Designing a nanobody against the C-terminal domain of a HindI-like endonuclease subunit

This site poses a problem of mixed chemistry: a small hydrophobic patch on a helix, surrounded by carboxylates and a few lysines. A binder has to bury the patch without stranding those charges. The target is a bacterial protein annotated as containing a type I restriction enzyme HindI endonuclease subunit-like C-terminal domain. All structures and binding effects here are computed, not measured.

Target: MLEVFTDEIIDLYHELRKEKESFQGMGINFEEKAFYDILKAIAHKYDFDYPEDKLIHLAKEVKKVVDDKAKYTEWNQRDDIKAELKVDLIILLADNDYPPITKDEVFKEIFDQAEHFKKYSNL

Starting nanobody: EVQLVESGGGVVQPGGSLRLSCAASGSISSNNAMAWYRQAPGKQRELVALILYNGWTYSADSVKGRFTISRVNAKDTVYLQMNSLRPEDTALYYCYMVDLGSSTRERYWGQGTLVTVSS

Co-folded model of the target and the binder:
């Protein structure tokens, strides 16, 4: 009985360690990794290649663009700020050759992640 | 300072077409992006299409294949050709510009032009 629970805990520990090691070796912080994961998941879902070094760079740039707009109090409730953020993200993706056939899904995922970070920082 | 003036809105039947125009005036940098947004009553403003100075474009999934954005840089004017219009396209359509030629990215909004799609 006790060893069965230990096996499940050991499996969870290995999965958590694997994730921590993958992100620490990339030269990015936790918040940048979240945007990297979104960008990588979208590239995989729509089956297009994007070089790993460019993806890491792009994730850092996404974080910077989001932070610039998130500095405003209540930014996630301000229609004008959210509209400006979407344009800035589109321009950033275009400048970095992230394929233009990408669905609007990428912007939704980035916005959802940014709102999640704001919720924690206000608490 | 830049001023944006929209025109071309109106009432049209489903399946019809309209062409929106937005003329920009004032101190306009050659490095800019122009866009169309729309806002239906009770809804958030949504980006419809965007065009960079060099001609690169983006269109929202909801309008791909039906709406085409274009620009004439010599006139500082952006257009939105709207085909196969549907009742859900009914909204106030706003012109938008961001000046990419400065580090502060000055941003400008038009007053809007109303598009109504109904029988």
């Amino acid at each position: 009985m006790l060893e069965v629970f230990t096996d499940e805990i050991i499996d969870l520990y290995h999965e958590l360690r694997k994730e921590k090691e993958s992100f620490q070796g990339m030269g990015i912080n936790f918040e940048e990794k979240a945007f990297y994961d979104i960008l990588k998941a979208i590239a995989h879902k729509y089956d297009f290649d994007y070089p790993e070094d460019k993806l890491i760079h792009l994730a850092k740039e996404v974080k910077k663009v989001v932070d610039d707009k998130a500095k405003y109090t209540e930014w996630n409730q301000r229609d004008d700020i959210k509209a400006e953020l979407k344009v800035d993200l589109i321009i950033l993706l275009a400048d970095n050759d992230y394929p233009p056939i990408t669905k609007d899904e990428v912007f939704k995922e980035i916005f959802d992640q940014a709102e999640h970070f704001k919720k924690y920082s206000n608490l | 300072e830049v001023q944006l003036v929209e025109s071309g809105g109106g009432v049209v039947q489903p399946g019809g077409s309209l062409r929106l125009s937005c003329a920009a005036s004032g101190s306009i940098s050659s490095n800019n992006a122009m866009a169309w947004y729309r806002q239906a009553p009770g809804k958030q403003r949504e980006l419809v299409a965007l065009i960079l100075y060099n001609g690169w474009t983006y269109s929202a999934d909801s309008v791909k294949g039906r709406f085409t954005i274009s620009r004439v840089n010599a006139k500082d004017t952006v257009y939105l050709q709207m085909n196969s219009l549907r009742p859900e396209d009914t909204a106030l359509y706003y012109c938008y510009m961001v000046d990419l030629g400065s580090s502060t990215r000055e941003r400008y909004w038009g007053q809007g032009t109303l598009v109504t799609v109904s029988s």

Numbering is sequential along each chain, not by an antibody scheme. At the outset, the binder's Y37, L47, L50, W56, Y58, Y96 and L100 line the target helix from A83 to A94, while its R45, R105 and R107 meet target acids. Every swap is in the binder, and each variant is built on and compared with the template, the best design so far.

1. Y96F+L100V+R107K changes CDR3, where Y96 lies against target E84 and V87, L100 touches I91, and R107 bridges to E84 and D88. In summary, the prediction is a major setback. No reliable pose emerges. The swaps look conservative, but losing a hydroxyl, some reach and a guanidinium together may be too much.

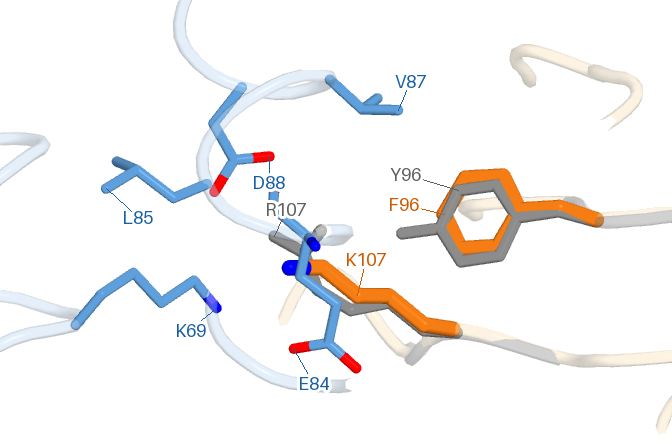
R107K and Y96F overlaid on the template's pose near target K69, E84, V87 and D88, with old side chains gray, new ones orange and target residues blue. These views use one predicted model apiece and draw its polar contacts as dashes; the description keeps to bonds found in a majority of the models.

2. N31D+L52K+E106T replaces L52 in CDR2, which grazes target I91, and two loop residues with no steady contact. The predicted effect on binding is positive, and this becomes the template. K52 forms a salt bridge with target D95, while D31 and T106 stay uninvolved and R107 loses its bridge to E84. The lysine, reaching an acid just beyond the hydrophobic patch, is the likeliest contributor, though it is not isolated.

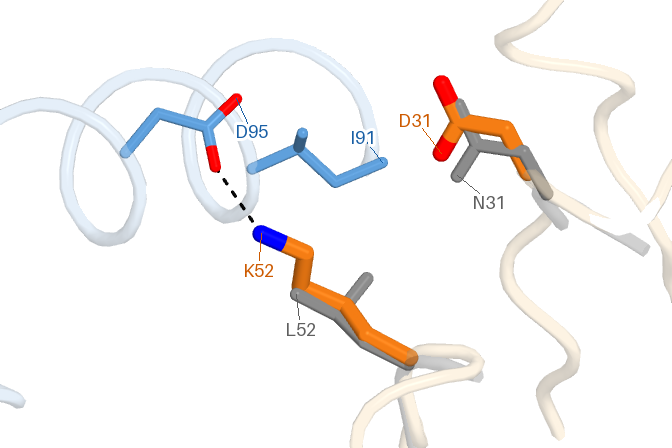
L52K and N31D, shown with target I91 and D95.

3. L50S+L100V shortens two leucines, one resting on target V87 and the other on I91. The bottom line is much poorer predicted binding. The complex cannot be placed with confidence, plausibly because both swaps strip cover from the patch.

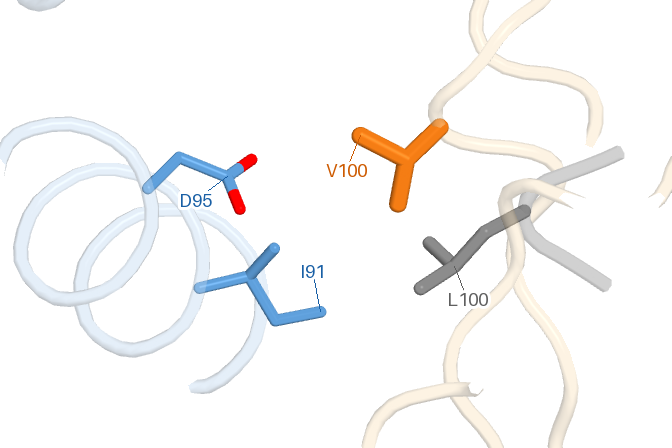
L100V, shown with target I91 and D95.

4. L50W+V98I+R105L alters L50 over target V87, V98 at the fringe of V87 and I91, and R105, which pairs with D88. Think of this as a steep downgrade in modelled binding. There is no dependable pose to inspect, but tryptophan may crowd the helix, and leucine cannot balance an aspartate's charge.

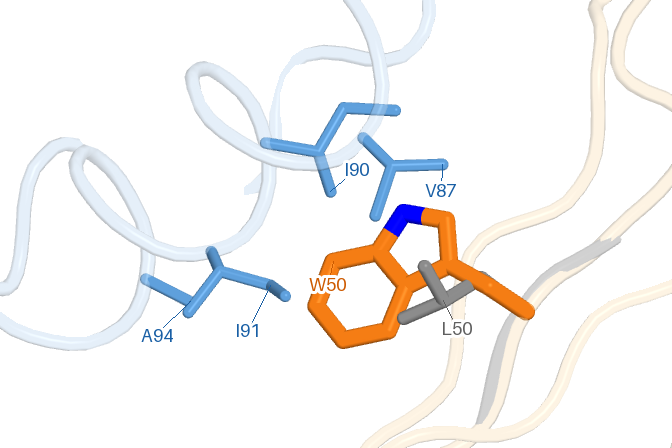
L50W overlaid on the template's pose near target V87, I90, I91 and A94.

5. Y96S+R105L removes the ring lying on target E84 and V87 and the arginine paired with D88. With these swaps, contact with the target is expected to weaken sharply. The binding mode becomes uncertain, perhaps because packing and charge pairing disappear from adjacent residues of the helix.

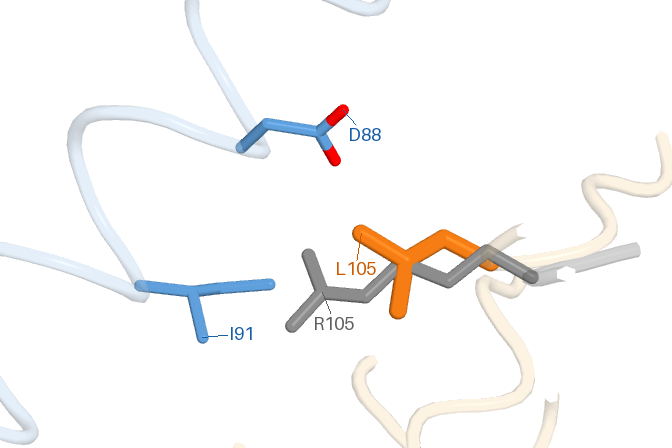
R105L overlaid on the template's pose near target D88 and I91.

6. Y58E+S59D+Y96S changes Y58, which covers target I90, its uninvolved neighbor S59, and Y96 over E84 and V87. The combination greatly weakens predicted binding. E58 still touches I90, and both it and binder D61 bridge to target K103, which D59 brushes. But S96 holds nothing, and binder R45, R105 and W109 lose contacts with D79, D88 and A83 respectively. New charge pairs at one end apparently cannot pay for loosening the other.

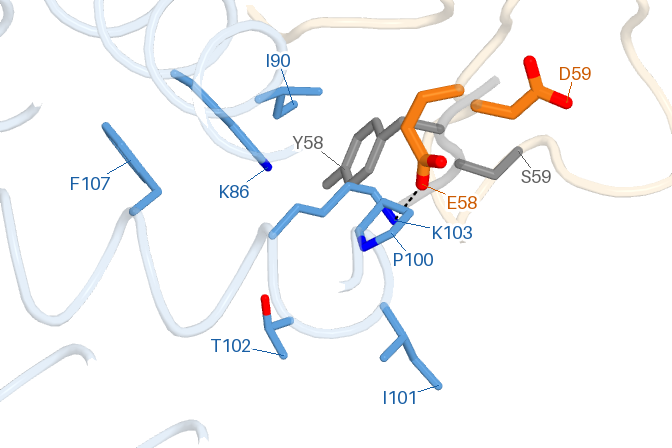
Y58E and S59D, shown with target K86, I90, T102 and K103.

7. L50P+V98F+R107A replaces L50 on target V87, V98 at the edge of V87 and I91, and R107, which lies along E84 and pairs with D88. In sum, the modelled result is a severe setback, with no credible pose. Proline could distort its strand, phenylalanine may not fit, and alanine gives up a salt bridge.

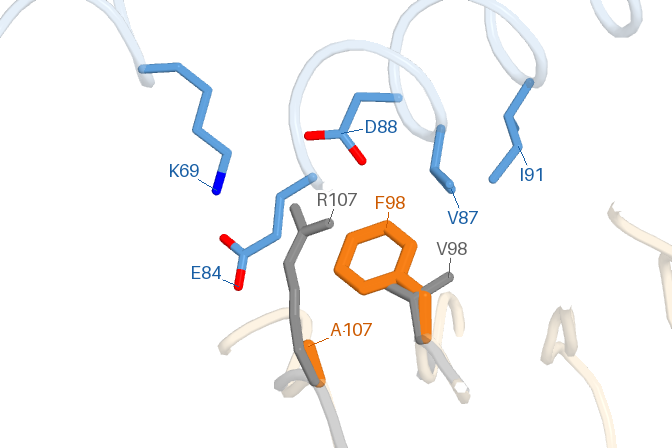
R107A and V98F overlaid on the template's pose near target E84, V87, D88 and I91.

8. Y96R+R105Y exchanges residue types between the tyrosine on target E84 and V87 and the arginine at D88. The computed effect on binding is strongly negative. No convincing complex forms, suggesting that where the ring and the charge sit matters more than overall composition.

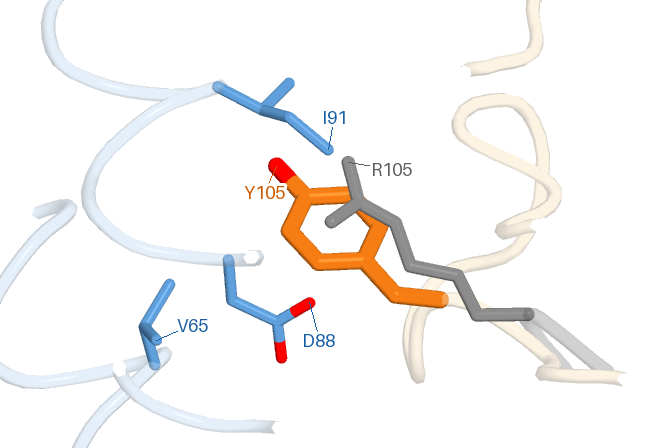
R105Y, shown with target V65, D88 and I91.

9. Y96R+L100I+R107Y changes Y96 over target E84 and V87, L100 on I91, and R107 at E84 and D88. The bottom line is far poorer expected binding. R96 bridges to E84 but leaves V87, I100 keeps I91, and Y107 offers D88 a hydrogen bond in place of a salt bridge. Binder W109 also comes off A83. The new polar contacts seem a poor trade for the lost packing and charge pair.

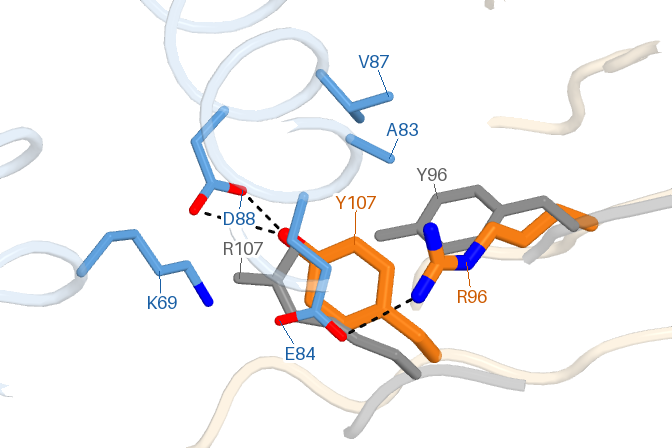
R107Y and Y96R, shown with target A83, E84, V87 and D88.

10. L50N+Y58E puts polar side chains where CDR2 covers target V87 and I90. Consider it a large downgrade to predicted binding. The pose is unresolved; burying an amide and a carboxylate against aliphatic residues would probably cost hydration with little return.

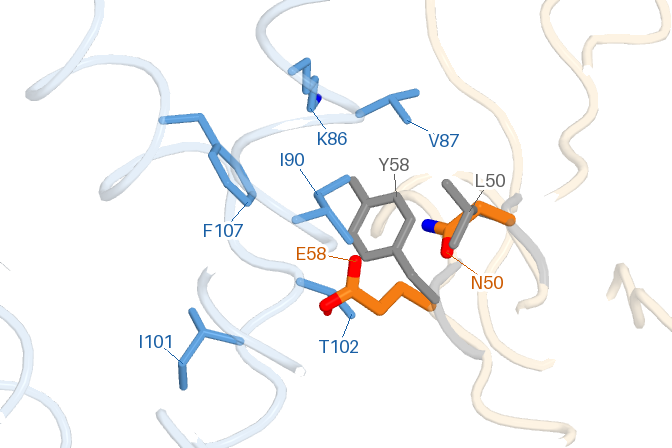
Y58E and L50N overlaid on the template's pose near target K86, V87 and I90.

11. Y96L+L100K replaces the ring on target E84 and V87 and the leucine on I91. When these are applied, the interface is predicted to weaken. L96 keeps V87 but not E84, and K100 turns from I91 to bridge with D95. Binder A33 and V98 pick up I91 and L50 reaches I90, but R105 loses D88. Since binder K52 already serves D95, a second lysine may add little.

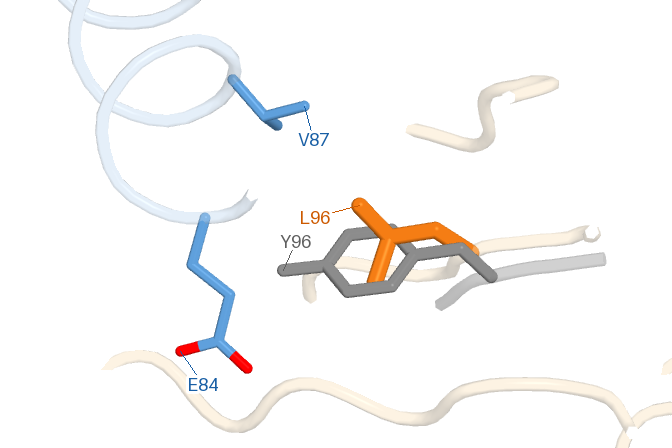
Y96L, shown with target E84 and V87.

12. Y58L+S103D changes the tyrosine on target I90 and a CDR3 serine with no steady contact. The pair strengthens modelled binding and becomes the template. L58 stays on I90, and binder D103 makes no lasting contact. Binder L50 now also reaches I90, and W109 packs against and hydrogen-bonds to E84, although L47 leaves V87. The smaller leucine may let the surfaces settle together, but the credit cannot be divided between the swaps.

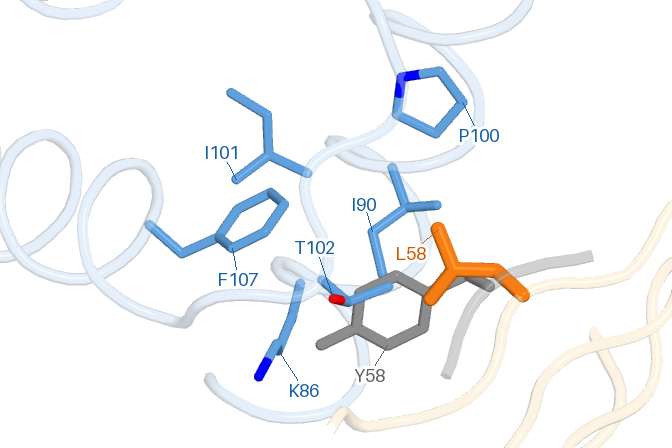
Y58L, shown with target K86, I90, P100 and T102.

13. K52L+R107H removes the lysine paired with target D95 and the arginine that pairs with D88 while lying along E84 near K69. In summary, a predicted setback. L52 packs on I91, and H107 hydrogen-bonds to K69 and still touches E84, while binder Y96 slips off E84. Relieving the like-charge approach to K69 apparently does not make up for the lost salt bridges.

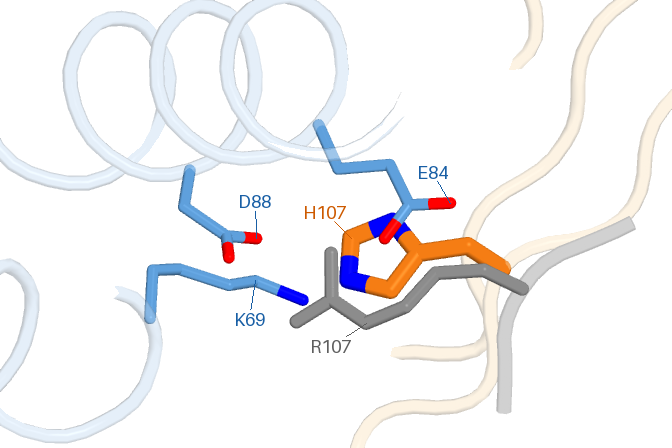
R107H, shown with target K69, E84 and D88.

14. R105L+R107M replaces both arginines that converge on target D88. The expected effect on binding is heavily negative, and no trustworthy pose remains. The likely reason is that hydrophobic side chains would cover the carboxylate without compensating its charge.

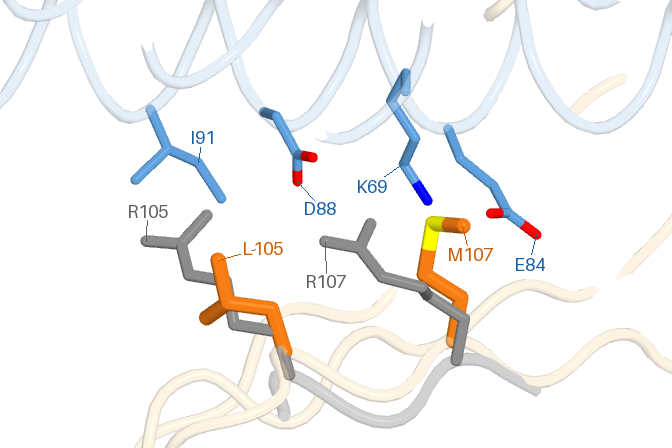
R105L and R107M overlaid on the template's pose near target E84, D88 and I91.

15. L58I+Y96Q alters the leucine on target I90 and the tyrosine on E84 and V87. The bottom line is much poorer computed binding. I58 keeps I90 and adds target P100 and K103, and binder R107 regains its bridge to E84. However, Q96 only skims E84 and V87, and framework R45 lets go of D79. As in variant 6, losing the ring may loosen that end of the interface.

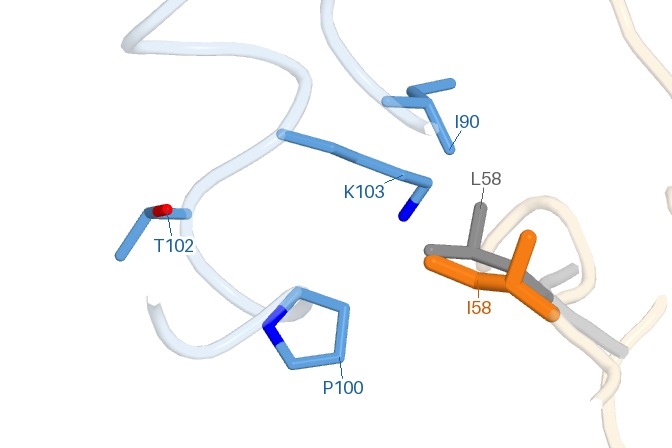
L58I, shown with target I90, P100, T102 and K103.

16. L50I+S59D+L100I changes L50 on target V87 and I90, the uninvolved S59, and L100 on I91. Think of it as neutral for predicted binding; the template stays. Both isoleucines keep the leucines' contacts, and D59 merely brushes target K103. Different branching seems tolerable when size and hydrophobicity are preserved.

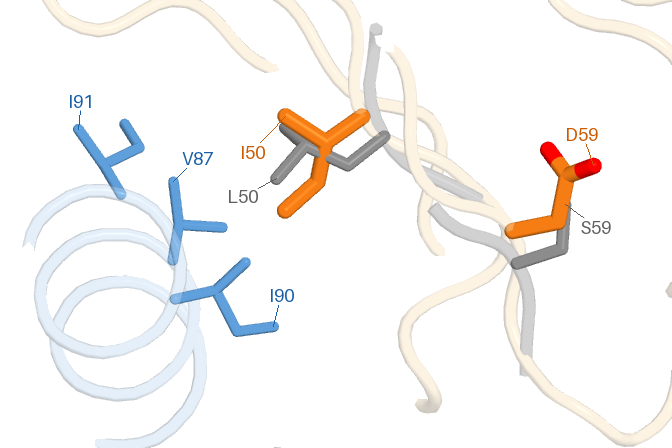
L50I and S59D, shown with target V87, I90 and I91.

17. Y96R+R107I replaces the ring over target E84 and V87 and the arginine at E84 and D88. With this pair, modelled contact weakens drastically. No pose is well supported, plausibly because a charge now faces a valine while a hydrophobe faces the acids.

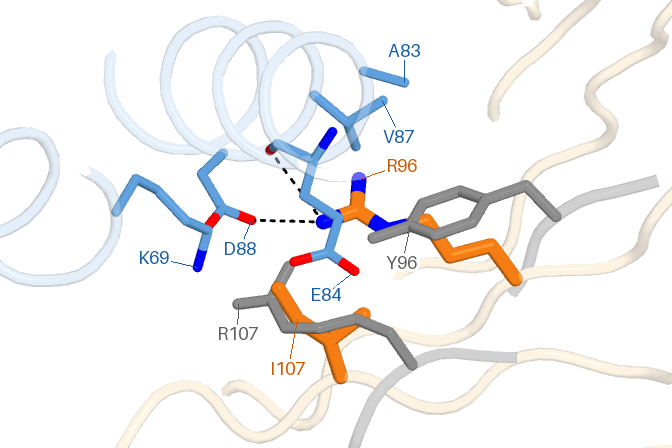
Y96R and R107I, shown with target A83, E84, V87 and D88.

The best design is variant 12, carrying N31D+L52K+E106T+Y58L+S103D. It is predicted to bind far better than the start, though its modelled interface is only moderately confident.

Final nanobody: EVQLVESGGGVVQPGGSLRLSCAASGSISSDNAMAWYRQAPGKQRELVALIKYNGWTLSADSVKGRFTISRVNAKDTVYLQMNSLRPEDTALYYCYMVDLGSDTRTRYWGQGTLVTVSS

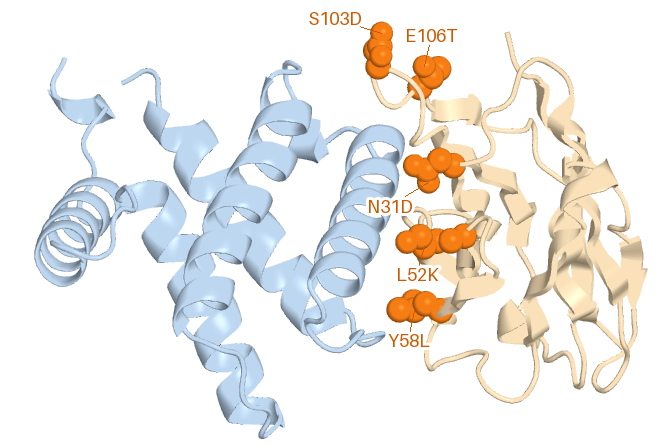
The final complex, with the target pale blue, the binder pale orange and side chains that differ from the start as orange spheres.

The predictions favor a hydrophobic center with positive charge at its rim. Over target V87, I90 and I91, they favor medium aliphatic side chains: leucine or isoleucine at binder positions 50 and 100, and leucine at 58, alongside W56 on I90 and A94. They favor tyrosine at 96, spanning target E84 and V87; every variant that replaced it fared worse, although it was never changed alone. Around the rim, binder K52 pairs with D95, and R105 and R107 with D88. Framework Y37, R45 and W109, never swapped, hold the target's D79 to E84 end.

The things to avoid, inferred from combined swaps, are polar, bulky or proline residues at binder position 50, shortening 100 to valine, acid at 58, and giving up either CDR3 arginine. A new salt bridge looks worthwhile when it costs little packing, and unrewarding when it uncovers the hydrophobic patch.